The starting nanobody had no settled way of sitting on its target, a Tox-PL-2 domain-containing protein from Cyanobacteriota: its modelled placement was too uncertain for any contact to be trusted. All structures and binding outcomes here were computational predictions, and none was measured.

Target sequence: MGSLSREEIYQALGNISIQFGNLECDKCAIALKSWSDGNGIEAKILKLRTKKRNDFFIISDRYGDSESITDNGIHYGVEVLGLVFDNLSPQGLPRDEWINDFSCRSGEFYLEELDNF

Starting nanobody: EVQLVESGGGVVQPGGSLRLSCAASGFSIRFRHLYWYRQAAGIERELIASIIFEDDTEYVDSVKGRFTISRDNSENTMYLQMNSLRAEDTGLYYCARKLWFQIGPPSSYLYWGQGTLVTVSS

Predicted structure:
């Protein structure tokens, strides 16, 4: 098996992402990380969390503003080769665009980078 | 593409009223933290009103009771109703949207509109 191209990697990550629905960001991130690790591809887990403890909802412009994409104020994505993937869309986004897709009551988030879960 | 476009500025006598509009495109205003700022000549921009999540509002003392910030989610537009205008209210009025970035402090940056001019003169 030869090495995967950047485009093949992105397509595979997008195909994984579409298998997960709303409120399944953690399962999606695990699947994305596992696939990347199995193919020898560096993957960084991004944990987005609302700053205030009682701020449980996050709205995503990609997903639409009719319901929260979380019930505990936490959302995960996986960054591979400069694009962040999650369960909300099959296209990866540059990190700045991914971060600014979200809003919450306080208007502030913490972002944490994790090597693994 | 994210855009904010202010309108409704003009010339008005002291004691008069104006309503400013901030039309947004490329994002939904419904849950966003949005702001009105103003800038008089030679002075830094001053925050005057904010509207956040589910229409909680705040005002600086100098405009409290005279100005009302609001938004119409169906029109994707924020408003500033300005009553009992005074000469010191003259300036360029901006709407702004809150952004945030990982690098630096956990505070956010603002994305600005172009501004609309309000002149209060007799």
């Amino acid at each position: 098996m030869g090495s995967l191209s950047r485009e093949e990697i992105y397509q595979a990550l997008g195909n994984i992402s579409i298998q997960f629905g709303n409120l399944e960001c953690d399962k999606c991130a695990i699947a994305l990380k596992s696939w990347s690790d199995g193919n020898g591809i560096e993957a960084k887990i991004l944990k987005l969390r609302t700053k205030k403890r009682n701020d449980f909802f996050i709205i995503s412009d990609r997903y639409g503003d009719s319901e929260s994409i979380t019930d505990n104020g936490i959302h995960y994505g996986v960054e591979v080769l400069g694009l962040v993937f999650d369960n909300l869309s099959p296209q990866g986004l540059p990190r700045d665009e991914w971060i600014n897709d979200f809003s919450c009551r306080s208007g502030e988030f913490y972002l944490e980078e994790l090597d693994n879960f | 593409e994210v855009q904010l476009v202010e309108s409704g500025g003009g010339v008005v006598q002291p004691g008069g009223s104006l309503r400013l509009s901030c039309a947004a495109s490329g994002f939904s205003i419904r849950f966003r933290h949005l702001y009105w700022y103003r800038q008089a000549a030679g002075i830094e921009r001053e925050l005057i009103a904010s509207i956040i999540f589910e229409d909680d509002t705040e005002y600086v003392d100098s405009v409290k009771g005279r100005f009302t910030i609001s938004r119409d989610n169906s029109e994707n537009t924020m408003y500033l109703q300005m009553n009992s205008l005074r000469a010191e209210d003259t300036g360029l009025y901006y709407c702004a949207r809150k952004l945030w970035f990982q690098i630096g402090p956990p505070s956010s940056y603002l994305y600005w509109g172009q501004g609309t001019l309000v002149t209060v003169s007799s």

Residues were numbered sequentially along each chain, without an antibody scheme. Each candidate was made from, and compared with, the incumbent, the best design up to that point.

The first candidate, F31P+F101W, was expected to hurt binding. It put proline in place of an aromatic ring in CDR1 and enlarged another ring in CDR3. Proline restricts the backbone and might have reshaped its loop, but neither design had a dependable pose in which to check that.

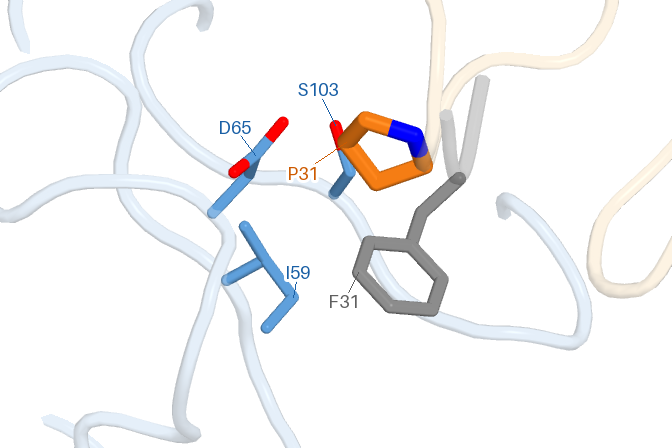
Binder replacement F31P, with the old side chain in gray, the new one in orange, and target residues I59, D65 and S103 in blue. Each close-up shows one of several predicted models, with close polar atoms joined by dashes; some don't hold up in repeat predictions, and the text doesn't count them.

R32A+F101R was also expected to hurt. In effect it moved a positive charge from CDR1 to CDR3 at the cost of a phenyl ring. The placement stayed uncertain, so no contact could account for the decline.

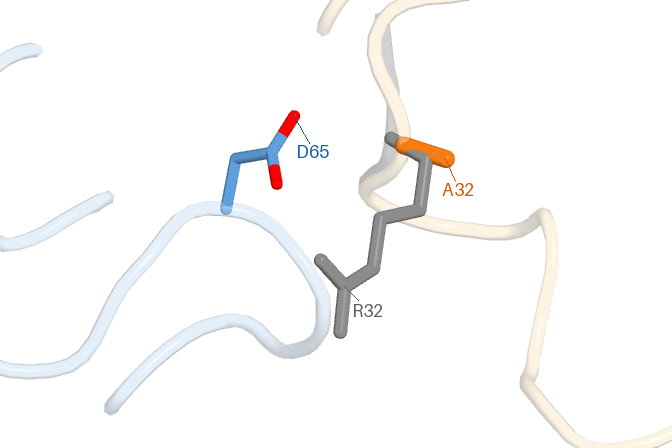
R32A near target D65, with the old binder superimposed on the new pose.

With R97H+W100R, the expected effect was again harmful. Both replacements lay in CDR3, one exchanging arginine for a shorter, mostly neutral residue and the other exchanging a broad indole for a flexible cation. No reliable interface emerged to explain the result.

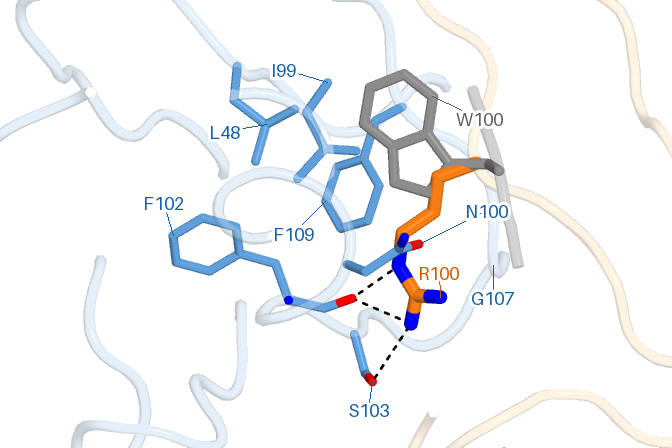
W100R among target residues including I99, N100, F102 and F109.

E54R+F101P was expected to weaken binding. It reversed a charge in CDR2 and constrained the backbone of CDR3, and the nanobody still had no well-defined position on the target.

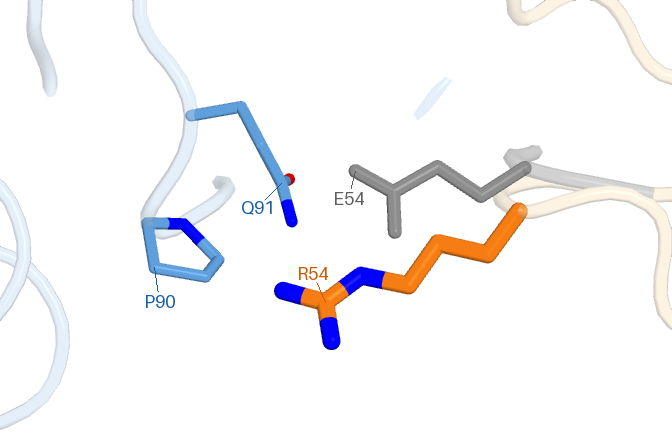
E54R beside target P90 and Q91, with the old binder overlaid on the new pose.

On its own, R32W was expected to hurt. This single change suggested that CDR1 position 32 preferred arginine to a bulky neutral ring, although the uncertain poses could not show why. The starting design remained the incumbent.

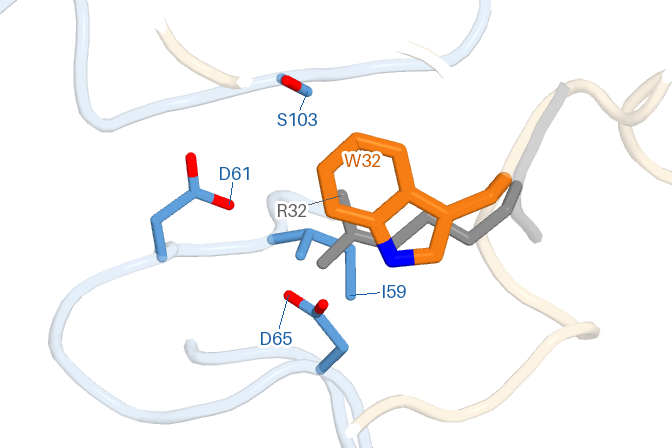
R32W with target I59, D61, D65 and S103, the old binder aligned to the new pose.

F101T+Q102Y was expected to help greatly, and it became the incumbent. The nanobody now took a well-defined pose, with these two CDR3 residues against a target helix and a nearby strand. Binder T101 hydrogen-bonded to D96 in that helix. Binder Y102 made a backbone hydrogen bond to the same aspartate, rested against target I99 and L111, and hydrogen-bonded to the backbone of target F109. Tyrosine plausibly suited the spot by offering a ring to the two aliphatic side chains and a hydroxyl to the main chain, while a small polar threonine suited an aspartate neighbor. Because the replacements came together, neither could take the credit alone.

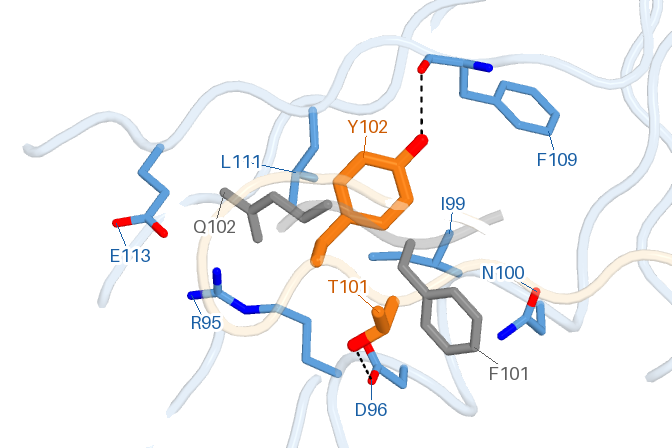
F101T+Q102Y with target residues including D96, I99, F109 and L111.

R32D was expected to hurt badly. In the incumbent, binder R32 formed a salt bridge with target D61, lay against S103, and hydrogen-bonded to the target backbone at N100, D101 and F102. With aspartate there, the pose became unreliable. A short acidic side chain could not donate those hydrogen bonds and would probably have been repelled by D61.

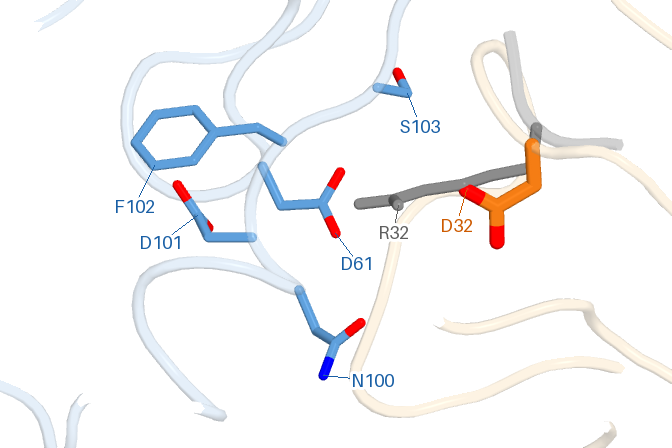
R32D with target D61, N100, D101, F102 and S103, the variant superimposed on the earlier design's pose.

The CDR1 pair F27R+R30N was expected to hurt. Binder F27 had only grazed target D61, and the arginine replacing it leaned on target N100. Binder R30 had packed against target D65 and formed a salt bridge with it, whereas asparagine offered just a hydrogen bond.

Elsewhere, binder H33 gained hydrogen bonds to the target backbone at C104 and G107, and binder F53 met target I59. However, binder S28 lost its bond to D65, and binder R97 and L99 lost their contacts with N100. The new interactions apparently did not repay those given up.

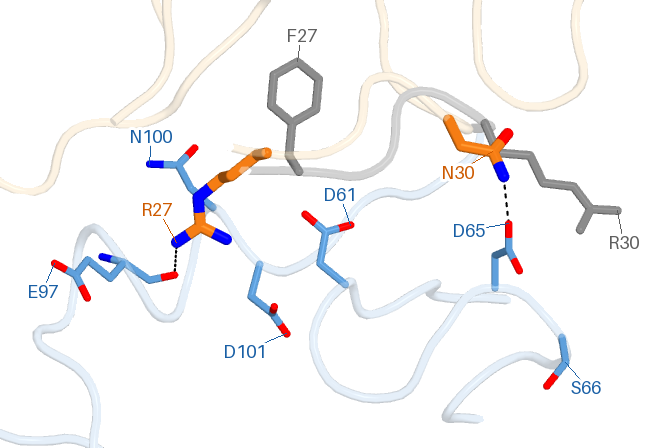
F27R+R30N with target residues including D61, D65 and N100.

For R30K+F31K, the expectation was weaker binding. Lysine at binder position 30 preserved both the packing and the salt bridge with target D65. At position 31, phenylalanine had lain against target F57, I59 and D65, and lysine kept only I59. The salt bridge from binder E54 to target R105 also disappeared. Taking a ring off the hydrophobic F57 and I59 patch seemed a likely cost, though that change was not tested alone.

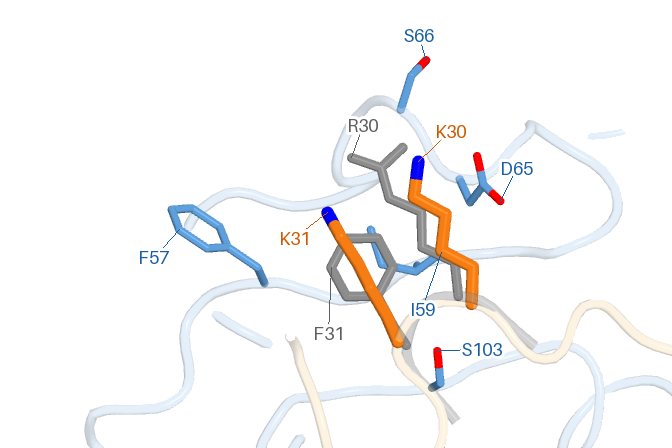
R30K+F31K beside target F57, I59, D65, S66 and S103.

L99F+Y102R was expected to hurt severely. Binder L99 had rested on target N100, while Y102 had linked the target's helix and strand through D96, I99, F109 and L111. The candidate could no longer be placed reliably. A charged arginine was probably a poor match for I99 and L111, and the larger ring at position 99 may also have crowded the helix.

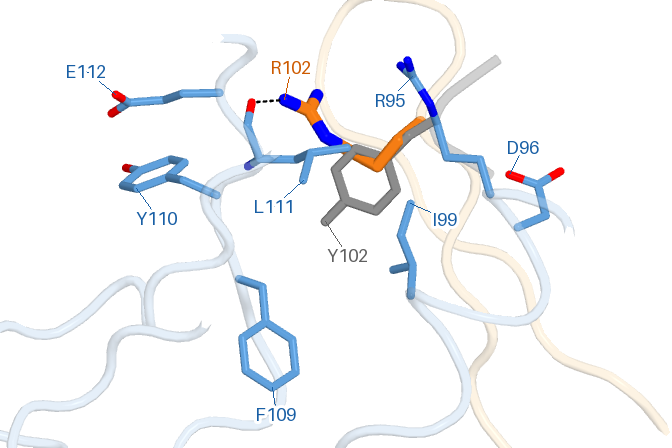
Y102R with target residues including R95, D96, I99, F109 and L111.

Considerable harm was also expected from R30Y+F53Q. It removed the binder arginine that paired with target D65, along with the CDR2 ring that lay against target F57, C104 and R105. No trustworthy pose remained, and the effect of the lost charge could not be separated from that of the polar glutamine.

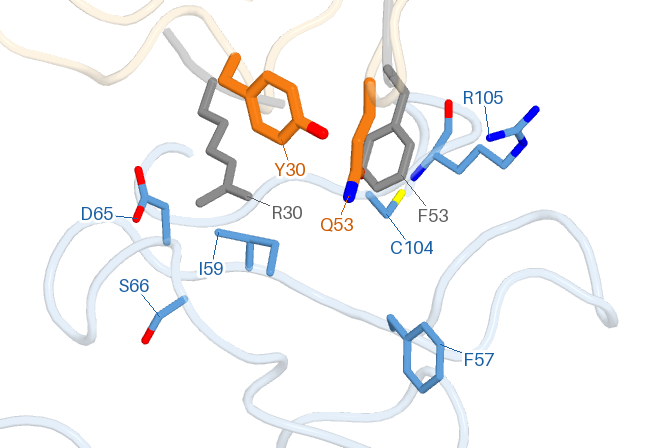
R30Y+F53Q with target residues including F57, D65, C104 and R105.

R32L+T101N was expected to hurt a great deal, and it too left the placement uncertain. Leucine could supply neither the salt bridge to target D61 nor the hydrogen bonds that binder R32 had made to the target backbone. That fitted the earlier results at this position, although exchanging the threonine bonded to target D96 might have contributed.

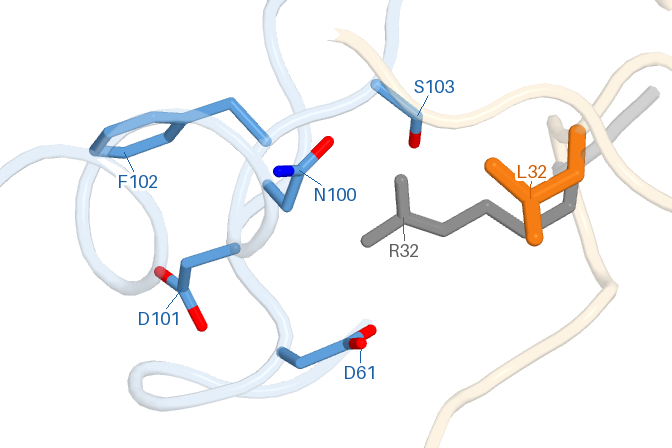
R32L beside target D61, N100, D101, F102 and S103.

S28T+F53G was expected to help substantially, and both replacements were carried forward. Binder S28 had hydrogen-bonded to target D65; threonine instead packed against D65 and made a backbone hydrogen bond to target D61. Glycine at position 53 gave up the ring's packing and only skimmed the target from C104 to G107.

The neighboring contacts shifted as well. Binder R30 lost its packing and salt bridge with D65, but gained packing on target I59 and a backbone hydrogen bond to target S103. Binder F31 also reached S103, while H33 lost a bond to the backbone of target R105. Removing CDR2 bulk may have let CDR1 settle against the target's strands, or threonine's extra methyl group may have favored that arrangement. The pair did not distinguish these readings.

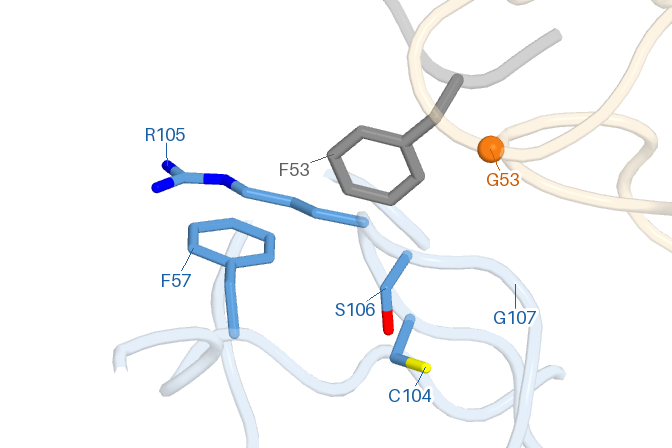
F53G with target F57, C104, R105, S106 and G107.

The conservative replacement R32K was expected to help, and it gave the next incumbent. Lysine kept the salt bridge to target D61 and the packing on S103, without arginine's hydrogen bonds to the target backbone. Nearby, binder R30 regained contact with target D65 as T28 lost it. Taken with the other variants at position 32, this suggested that a positive charge reaching D61 mattered more than the backbone bonds. The contacts did not clearly explain lysine's advantage over arginine.

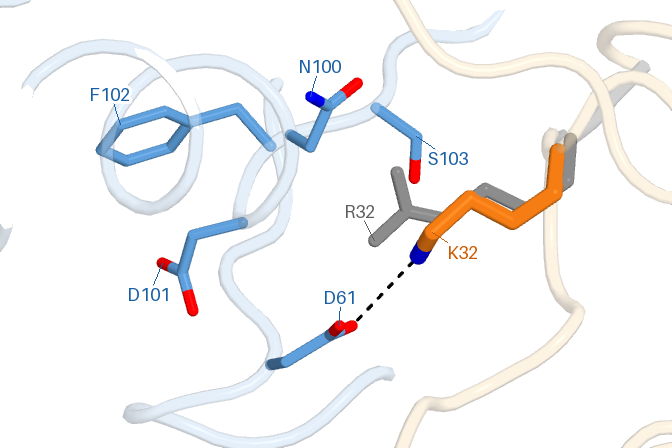
R32K among target D61, N100, D101, F102 and S103.

In CDR3, L99E+W100R was expected to hurt markedly. Glutamate exchanged leucine's packing on target N100 for a hydrogen bond. Arginine kept the backbone hydrogen bond that binder W100 had made to target N100 and added a bond to the backbone of target G107. In CDR1, T28 regained packing on target D65, R30 lost its backbone bond to target S103, and K32 switched from packing on S103 to hydrogen-bonding with it. The new polar contacts may have been poor compensation for two hydrophobic side chains, since charged groups are costly to remove from water.

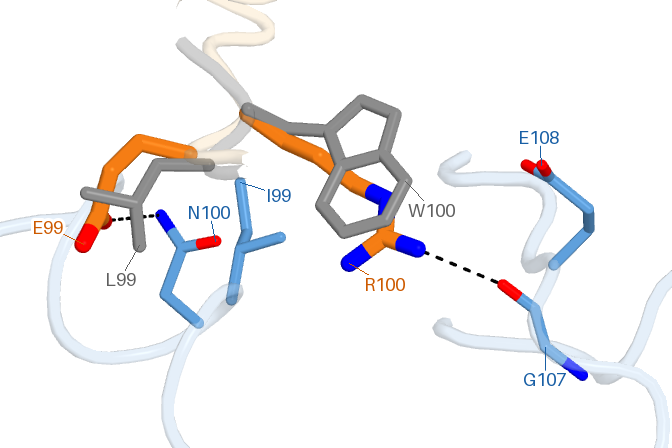
L99E+W100R with target I99, N100, G107 and E108.

The charge reversal R30E was expected to do serious harm. Binder R30 sat close to target R105, so an acid might have looked attractive on charge alone. But the arginine also packed against target I59 and D65, hydrogen-bonded to the backbone of D65, and made a backbone bond to S103. Glutamate merely brushed target I59, S66 and S103, although binder K32 gained a hydrogen bond to S103. Arginine's reach and hydrogen-bond donors probably outweighed any repulsion from R105, and an acid may have been unwelcome near D65.

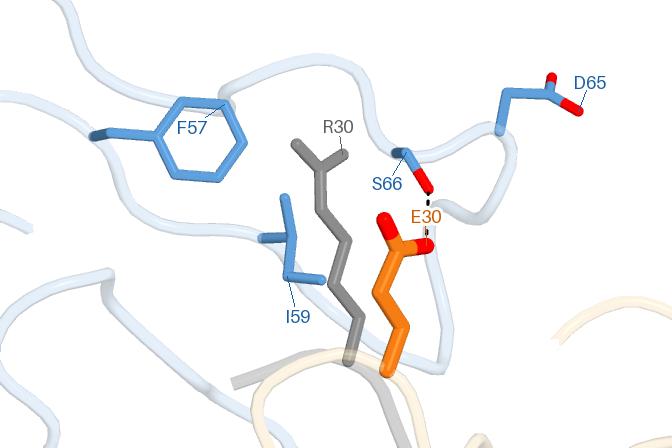
R30E beside target F57, I59, D65 and S66.

F27K was expected to hurt sharply. Lysine packed against target D61, which the phenylalanine had scarcely reached, but formed no salt bridge. Its neighbor, binder T28, lost its hydrogen bonds to D61 and turned to target D65, while binder R30 lost its packing on D65 and K32 gained a bond to target S103. The cost thus seemed to lie in a disturbed CDR1, hinting that F27 supported the loop's shape despite making little contact itself.

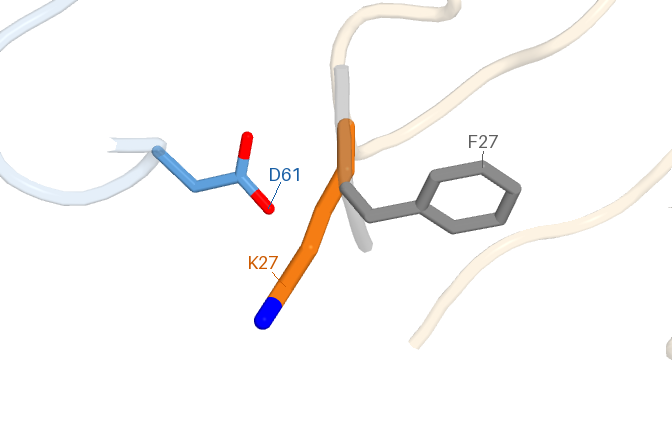
F27K next to target D61.

H33N+T101D was expected to make little difference, and the incumbent stayed. Asparagine reproduced both contacts of binder H33, lying against target G107 and hydrogen-bonding to its backbone. Aspartate at binder position 101 lost threonine's bond to target D96 and found no stable partner, while binder W100 gained packing on target E108. Either both replacements were tolerated or their effects offset each other.

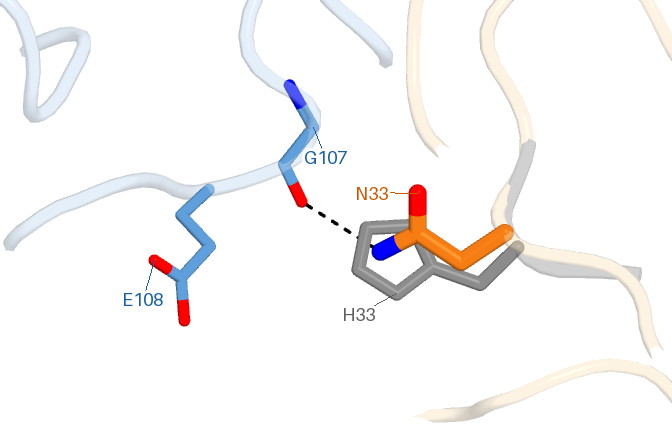
H33N beside target G107 and E108.

The best design overall was the one carrying S28T+R32K+F53G+F101T+Q102Y. It had a confidently modelled interface and was predicted to bind far better than the start.

Final nanobody: EVQLVESGGGVVQPGGSLRLSCAASGFTIRFKHLYWYRQAAGIERELIASIIGEDDTEYVDSVKGRFTISRDNSENTMYLQMNSLRAEDTGLYYCARKLWTYIGPPSSYLYWGQGTLVTVSS

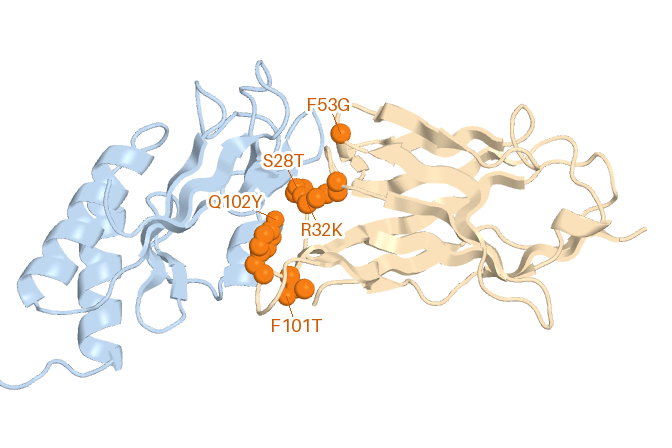
The whole final complex, with the target in pale blue, the binder in pale orange, and the side chains that differ from the start as orange spheres.

The predictions favored a binder that held this target mainly through CDR1 and CDR3. In CDR1, they favored a positive residue at position 32, preferably lysine, for target D61; a long arginine at 30 across target I59 and D65; and an aromatic ring at 31 on the target's F57 and I59 patch. Binder T28 added hydrogen bonds to D61, and either histidine or asparagine at 33 served the backbone of target G107. In CDR2, binder E54 paired with target R105, and glycine at 53 was favored in combination with T28. In CDR3, the preferred pattern was hydrophobic L99 and W100 by target N100, a small polar residue at 101, and tyrosine at 102 over target I99 and L111. Binder R97 and I103 flanked these, contacting the target helix at N100 and D96 respectively.

The single replacements argued against acids at binder positions 30 and 32, tryptophan at 32 and lysine at 27. The paired ones argued, less specifically, against introducing charges at 31, 99, 100 and 102. Charge was favored where it had a well-placed partner, and disfavored where it displaced hydrophobic packing or unsettled neighboring contacts.